# Antibody replacements against a viral terminase

The target is a terminase from a viral metagenome.

Target sequence: MATDSYTYGLSREEGQRLLVYRRALSAARTLLPHSPATHEVTAALSLALLDLLNLRDERRRDESRHQEEEHVEAMREEASRG

Starting antibody Fv, numbered sequentially along each chain: VH: QVQLKESGPGLVAPSQSLSITCTVSGFSLTSYSVNWVRQPPGKGLEWLGMILGNGNTAYNSALKSRLSISKDNSKSQVFLKMNSLHTDDTARYYCARNQTFGLGYWGQGTTLTVSS VL: DIQMTQSPASLSASVGETVTITCRASGNINHFLAWYQQKQGKSPQLLVYYSDALEDGVPSRFSGSGSGTQYSLKINSLQPEDFGSYYCQHSLGLRLTFGGGTKLEIK

Co-folded model of the target and the binder:
């Protein structure tokens, strides 16, 4: 239960926000045919989905920066051998 | 890291206009909504409005006629303009970025005093 | 617009006590409710989102609950650093409204 986010390769924060998004989406499916606030629920879900995607993108940018740092270090080590 | 910082004039006369700038870093204004919130001295928080990543805006209905929110994505700046100021508009003004059904990141706020 | 009524407006409690702050919405907000803490002189900080999800770094003695129009924030085993003001806010749609706030003072 506590490891579900790690199983999907998500950070702890990403995992919790995904679970919250899934709860909100599940609730919205029962509300949409019956709720006068349907467009407002949809807007809130859209913003939350954008948050989750942006969190993932921030993690990917961090990973790319670390890879570039490792590449630069590897180039320095190669030059010193050379 | 995500950061937001407000800057404004500090002191403004009644009937004039307010312009406050929120400068952001660590995220793109095309990806996130930015909200404006104010707090009069000793009082609670009041949501003023927001600007979405796509540029659409939403406002507090009680203040809508006096508010305008805009942004410059390339400068990472969001602007709050308020017309026809009253002394009741004296407050600390915050900008805040949304994060999953809440305002997860806040600036430190800037104080506006409306006085003769 | 949905109005948020928060109670109590002021609360005194001793360290170690459990306190509950409530928020009532004028219409169903479907769990789209957040709680914030504001210490004197500081910006608000998000504590709880979607009625019961704890923001990262928030102590587990805080918990949110509720549904429909009635929501609560509970602070177990109150600590000296918990005093300050607390605000609820609905996050349904594109118009966001704060409750009036609760000032929590340590006895």
């Amino acid at each position: 239960m506590a490891t579900d986010s790690y199983t999907y390769g998500l950070s702890r924060e990403e995992g919790q926000r995904l679970l919250v998004y899934r709860r909100a989406l599940s609730a919205a499916r029962t509300l949409l045919p019956h709720s006068p606030a349907t467009h407002e629920v949809t807007a809130a879900l859209s913003l939350a989905l954008l948050d989750l995607l942006n969190l993932r993108d921030e993690r990917r940018r961090d990973e790319s920066r670390h890879q570039e740092e490792e590449h630069v270090e590897a180039m320095r080590e190669e030059a010193s051998r050379g | 890291q995500v950061q937001l910082k407000e800057s404004g004039p500090g002191l403004v006369a009644p009937s004039q206009s307010l312009s406050i700038t929120c400068t952001v870093s660590g995220f793109s204004l095309t990806s996130y909504s930015v909200n404006w919130v104010r707090q009069p001295p000793g009082k609670g928080l009041e949501w003023l409005g927001m600007i979405l990543g796509n540029g659409n805006t939403a406002y507090n209905s009680a203040l809508k006629s006096r508010l305008s929110i805009s942004k410059d994505n390339s400068k990472s700046q969001v602007f709050l303009k308020m017309n026809s100021l009253h002394t009741d508009d004296t407050a600390r003004y915050y900008c805040a970025r949304n994060q999953t059904f809440g305002l997860g990141y806040w600036g430190q706020g800037t104080t506006l005093t409306v006085s003769s | 617009d949905i109005q948020m009524t928060q109670s109590p407006a002021s609360l005194s409690a001793s360290v170690g006590e459990t306190v509950t702050i409530t928020c009532r919405a004028s219409g169903n907000i479907n769990h789209f409710l957040a709680w914030y803490q504001q210490k004197q002189g500081k910006s608000p900080q998000l504590l709880v989102y979607y009625s019961d999800a704890l923001e990262d770094g928030v102590p587990s003695r805080f918990s949110g609950s509720g549904s429909g129009t009635q929501y609560s924030l509970k602070i177990n085993s109150l600590q000296p650093e918990d005093f300050g003001s607390y605000y609820c806010q609905h996050s349904l749609g594109l118009r966001l409204t704060f409750g009036g706030g609760t000032k929590l003072e340590i006895k």

All structures and binding outcomes here are computed predictions, not measurements.

## Heavy S31R

Heavy S31, in CDR-H1, makes a backbone hydrogen bond to target N54. Should I expect S31R to boost binding?

Prediction: Yes, a boost is likely. Arginine keeps that bond, adds packing and hydrogen bonding with target N54, and forms a salt bridge with target D57. These gains apparently outweigh the nearby positive charge of target R61. This mutant becomes the running best.

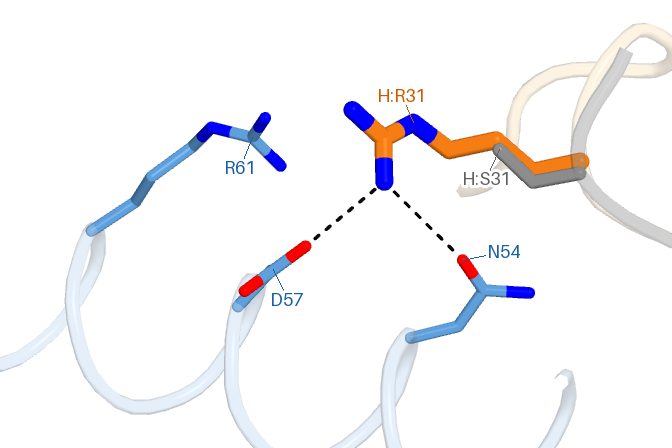
Heavy S31R beside target N54, D57 and R61, with the old side chain gray, the new one orange and target residues blue. The close-ups each come from a single predicted structure, whose polar contacts are dashed; the discussion ignores those that don't recur across predictions.

## Heavy F101W + light L92F

Heavy F101, in CDR-H3, sits against target V20, Y21, A24, L45 and A48. Light L92, in CDR-L3, touches target E40 and V41. Good or bad for binding: enlarging both?

Prediction: Bad. Both keep their partners, with tryptophan adding target A44 and phenylalanine target A37, but light Y49 and L54 lose their hydrogen bonds to target Q16. The extra bulk may unsettle the surrounding fit.

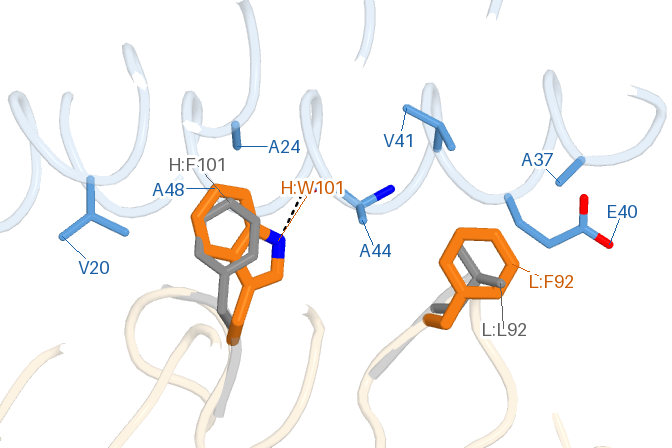
Heavy F101W + light L92F with target V20, A24, A37, E40, V41, A44 and A48.

## Heavy L52Q + heavy N98Y + light N30Y + light L96W

Heavy L52 (CDR-H2) rests on target L47, and heavy N98 (CDR-H3) grazes target L47 and D51. Light N30 (CDR-L1) brushes target L31 and V41, while light L96 (CDR-L3) has no lasting contact. Before I order this mutant, does it hurt binding?

Prediction: No, it should help. Heavy Q52 keeps target L47, and light W96 joins it there. Heavy Y98 covers target L47, A48 and D51, and light Y30 covers target L31, A37 and V41. The rings probably fill loosely packed spaces, though individual contributions are unresolved. All four replacements enter the running best.

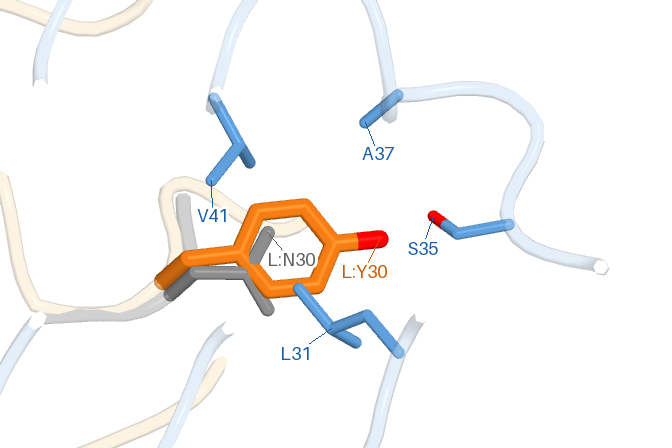
Light N30Y with target L31, S35, A37 and V41.

## Heavy Y32F

Heavy Y32, in CDR-H1, lies against target N54 and E58, hydrogen bonding to the latter. Which label fits Y32F: beneficial, detrimental or neutral?

Prediction: Neutral. Phenylalanine loses the hydrogen bond but keeps the packing and adds target L55, suggesting that the hydroxyl is dispensable. The running best keeps tyrosine.

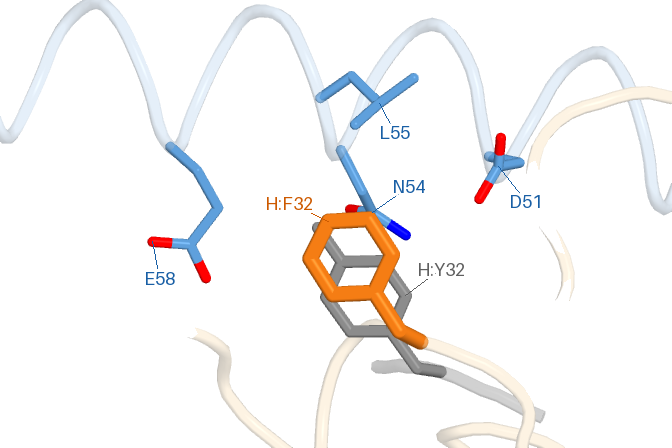
Heavy Y32F with target D51, N54, L55 and E58.

## Light W96Y

Light W96 leans on target L47. Would W96Y hurt how this binder sticks to the target?

Prediction: No, likely no real effect. Tyrosine only skims target L47, so close packing from this position may matter little. The replacement is not kept.

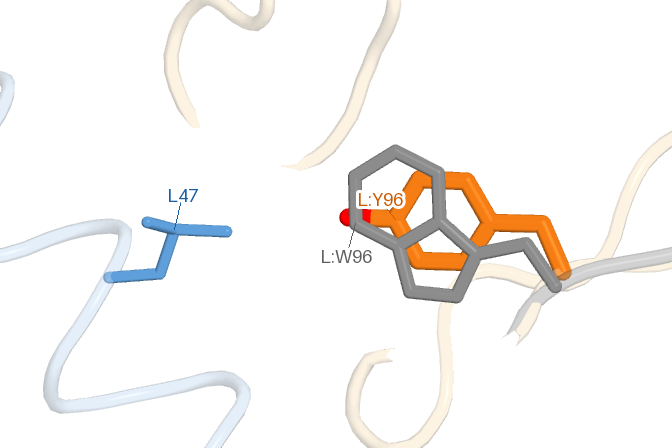
Light W96Y with target L47.

## Heavy Y32N + light Y50W

Heavy Y32 meets target N54 and E58, while light Y50, in CDR-L2, lies across target V20, R23 and A24. How would this pair affect complex formation?

Prediction: Complex formation is disfavoured. Asparagine makes only glancing contacts, and tryptophan loses target R23. Either loss of packing could be responsible.

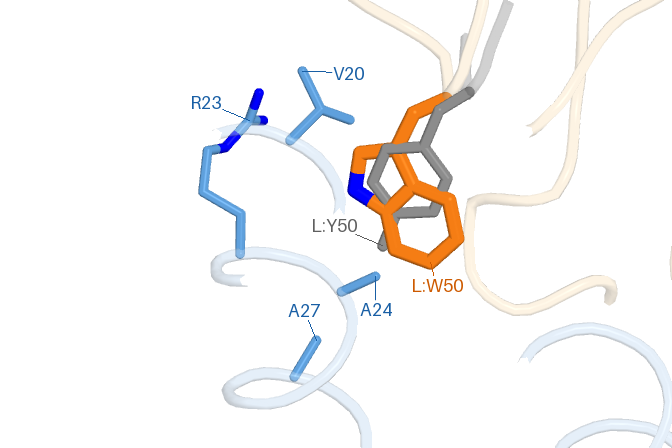
Light Y50W with target V20, R23, A24 and A27.

## Light F32Y

Light F32, in CDR-L1, covers the nonpolar target residues V41, A44 and L45. Should I expect F32Y to boost binding?

Prediction: No, expect no change. Tyrosine loses target L45 but keeps V41 and A44, which seems sufficient. Phenylalanine stays in the running best.

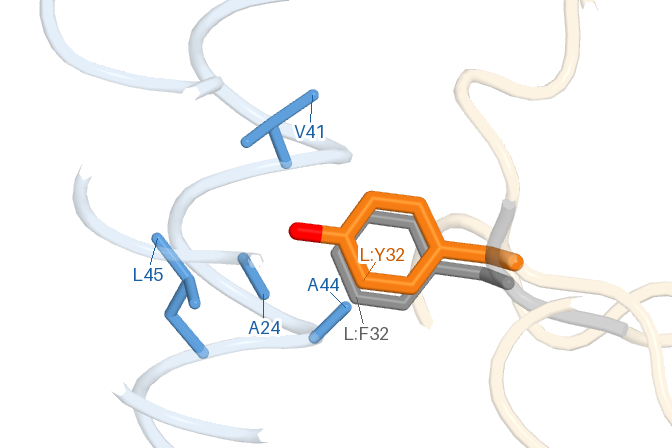
Light F32Y with target A24, V41, A44 and L45.

## Heavy S33V + light S91N

Heavy S33 (CDR-H1) just reaches target L47, and light S91 (CDR-L3) just reaches target A44. Good or bad for binding: these two replacements?

Prediction: Good. Both new residues remain at the edge of contact, so their own interactions do not explain the gain. Elsewhere, heavy Q99 gains a hydrogen bond to target E13, light L94 meets target L47, and light D56 no longer sits near the like-charged target E13. The benefit may be indirect, and both replacements join the running best.

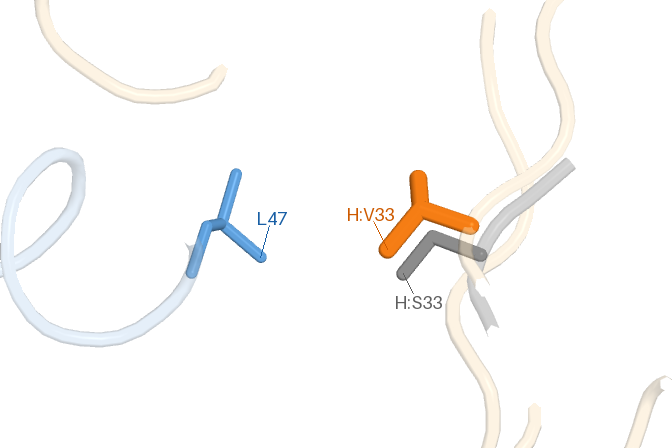
Heavy S33V with target L47.

## Heavy Y32T + light F32D

Heavy Y32 touches target N54 and hydrogen bonds to target E58, while light F32 covers target V41, A44 and L45. Before this pair goes on the order sheet, does it hurt binding?

Prediction: Yes, binding is expected to suffer badly. No reliable binding arrangement emerges, so new contacts cannot be assigned. Placing charged aspartate against a nonpolar patch is a plausible cause, but losing the heavy chain's ring may contribute.

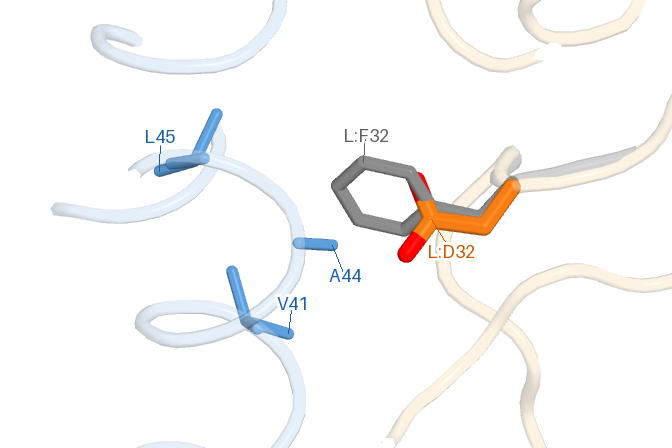
Light F32D, with the mutant laid onto the earlier design's pose, beside target V41, A44 and L45.

## Heavy Y98M

Heavy Y98 spans target L47, A48 and D51. Is Y98M beneficial, detrimental or neutral?

Prediction: Detrimental. Methionine holds only target L47, and light W96 loses its contact with that residue. A broad, rigid ring probably fills this space better than a flexible chain.

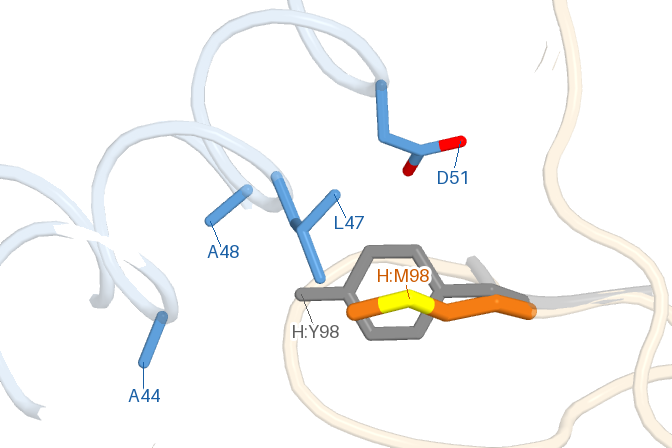
Heavy Y98M with target A44, L47, A48 and D51.

## Light G93Y

Light G93, in CDR-L3, shares a backbone-to-backbone hydrogen bond with target E40. Would G93Y hurt how the binder sticks?

Prediction: Yes, it is predicted to hurt. Packing against target E40 replaces the bond, and light L94 loses target A43 and L47. Glycine may allow a loop shape or close approach that tyrosine cannot.

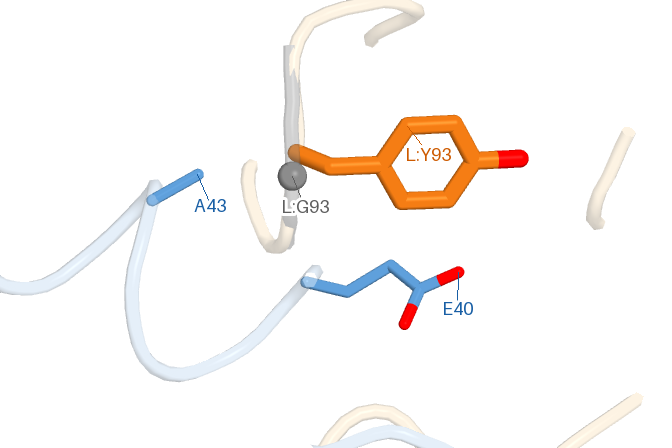
Light G93Y with target E40 and A43.

## Heavy Y98N + light Y30N

Heavy Y98 contacts target L47, A48 and D51, and light Y30 contacts target L31, A37 and V41. What does restoring both asparagines do to complex formation?

Prediction: The complex is disfavoured. Heavy N98 merely grazes target L47 and D51, and light N30 retains only target V41. The small polar side chains seem unable to cover these largely nonpolar surfaces.

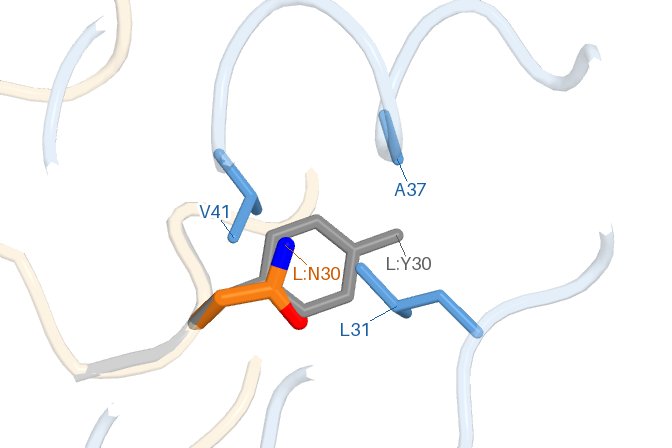
Light Y30N with target L31, A37 and V41.

## Light Y49P + light Y50R

Light Y49, a framework residue, hydrogen bonds to target Q16 and rests against target R17 and V20. Light Y50 touches target V20, R23 and A24. Should I expect this pair to boost binding?

Prediction: No, expect a decline. Proline makes no lasting contact, and arginine keeps target V20 and A24 but loses the like-charged R23. The lost contacts probably matter, and proline may also strain the backbone.

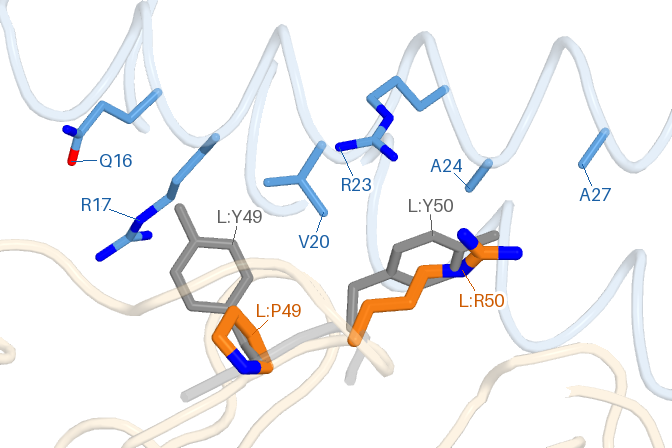
Light Y49P + light Y50R with target Q16, R17, V20, R23, A24 and A27.

## Heavy V33T + light Y50F

Heavy V33 brushes target L47, and light Y50 spans target V20, R23 and A24. Good or bad for binding: this combination?

Prediction: Bad. Threonine still brushes target L47, while phenylalanine loses target R23. Tyrosine's hydroxyl may provide useful reach, although added polarity at heavy 33 could also be costly.

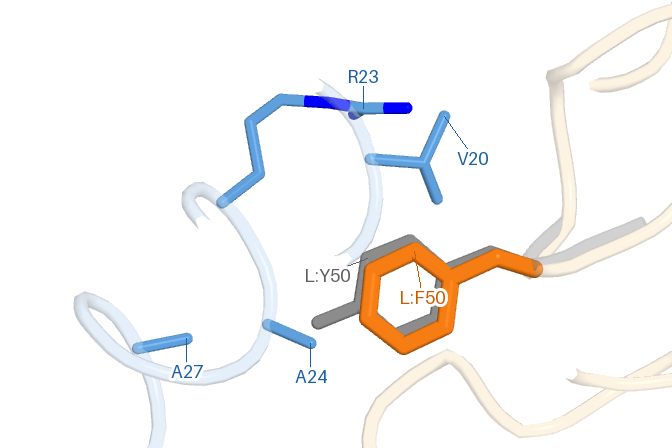
Light Y50F with target V20, R23, A24 and A27.

## Heavy Y98T + heavy T100S + light Y30K + light Y49F

Heavy Y98 covers target L47, A48 and D51, and heavy T100 (CDR-H3) hydrogen bonds to target R17 and D51. Light Y30 covers target L31, A37 and V41, and light Y49 bonds to target Q16. Before I order all four replacements, do they hurt binding?

Prediction: Yes, binding should suffer. Heavy T98 only skims target D51, light K30 keeps only target V41, and light F49 touches target Q16 without bonding. Heavy S100 trades its side-chain bond with target D51 for one to the target A48 backbone. Lost aromatic packing is a likely contributor, but no replacement can be singled out.

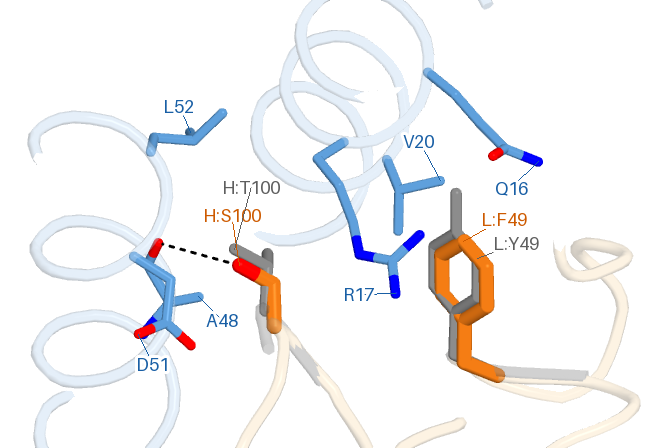
Heavy T100S + light Y49F with target Q16, R17, V20, A48, D51 and L52.

## Heavy F27D + light L92G

Heavy F27, in CDR-H1, has no persistent target contact, while light L92 sits against target E40 and V41. Is this pair beneficial, detrimental or neutral?

Prediction: Detrimental. The antibody binds in a different modelled pose, with light G92 faintly touching target Y8 and L49 and heavy D27 still out of contact. Losing leucine may remove an anchor, or aspartate may disturb the heavy loop.

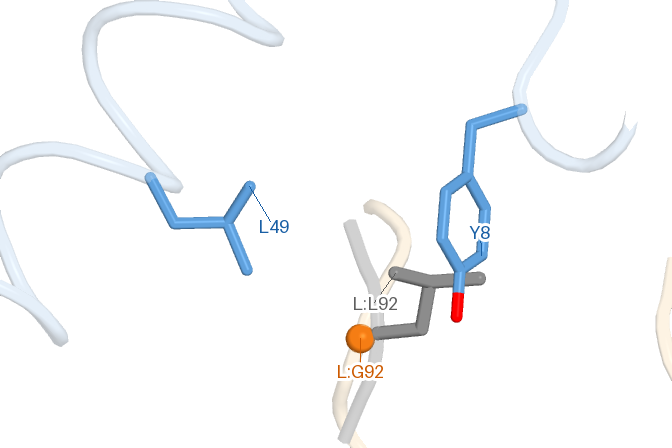
Light L92G, with the old binder laid onto the new pose, near target Y8 and L49.

## Heavy Q52R

Heavy Q52 rests on target L47. Would Q52R hurt how the binder holds the target?

Prediction: No, likely no real effect. Arginine keeps that contact, presumably because its hydrocarbon stem serves as well as glutamine's. The running best is unchanged.

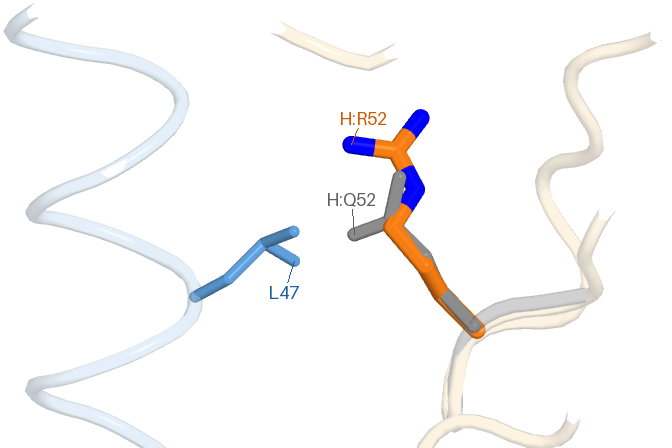
Heavy Q52R with target L47.

## Heavy V33I

Heavy V33 scarcely reaches target L47. What outcome would V33I have on complex formation?

Prediction: Complex formation is essentially unaffected. The longer isoleucine packs against target L47, but more contact with this already well-covered residue seems to add little. Valine stays.

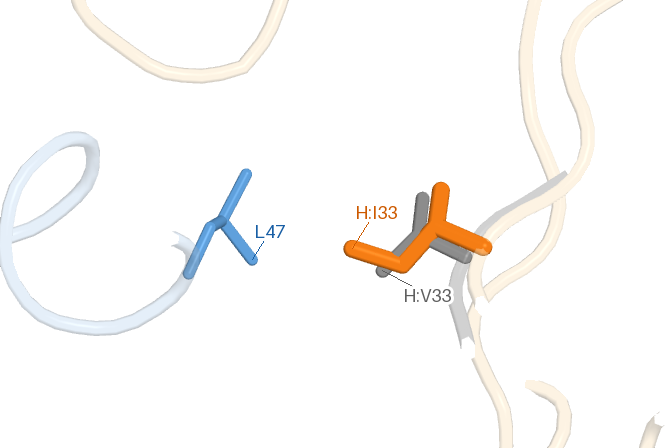
Heavy V33I with target L47.

## Which design is best overall?

The best carries heavy S31R + S33V + L52Q + N98Y and light N30Y + S91N + L96W. It is predicted to bind far better than the starting antibody, with a confidently modelled interface.

Final sequence: VH: QVQLKESGPGLVAPSQSLSITCTVSGFSLTRYVVNWVRQPPGKGLEWLGMIQGNGNTAYNSALKSRLSISKDNSKSQVFLKMNSLHTDDTARYYCARYQTFGLGYWGQGTTLTVSS VL: DIQMTQSPASLSASVGETVTITCRASGNIYHFLAWYQQKQGKSPQLLVYYSDALEDGVPSRFSGSGSGTQYSLKINSLQPEDFGSYYCQHNLGLRWTFGGGTKLEIK

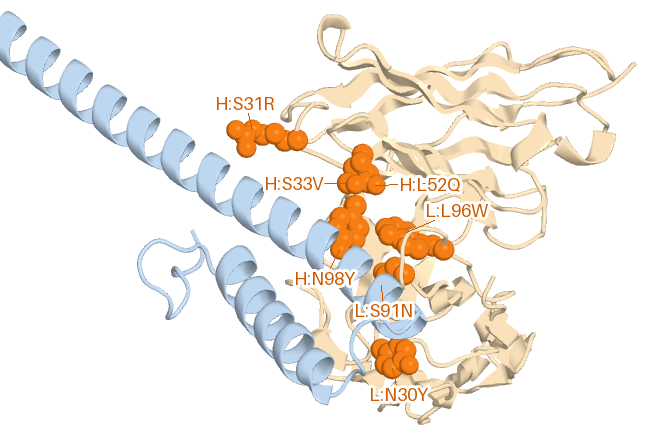
The whole final complex, with the target pale blue, the binder pale orange and side chains that differ from the start as orange spheres.

## What does this target want from a binder?

The predictions favour aromatic cover for the target's nonpolar helical surfaces. Heavy F101 sits among target V20, Y21, A24, L45 and A48, while phenylalanine or tyrosine at light 32 covers target V41 and A44. Tyrosine at heavy 98, over target L47, A48 and D51, is supported by a single replacement. Tyrosines at light 30, 49 and 50 and leucine at light 92 also look useful, though that evidence comes from combined replacements.

Around this core, the predictions favour matched polar partners, most clearly arginine at heavy 31 beside target N54 and D57. The best design also keeps hydrogen bonds from heavy T100 to target R17 and D51, and salt bridges from light D52, E55 and D56 to target R23, R17 and R12, respectively. Glycine suits light 93, against the target E40 backbone. There is latitude for tyrosine or phenylalanine at heavy 32, valine or isoleucine at heavy 33, glutamine or arginine at heavy 52, and tryptophan or tyrosine at light 96.

The predictions argue against trading contact rings for small or charged side chains, putting a bulky ring at light 93, or enlarging heavy F101 and light L92 together.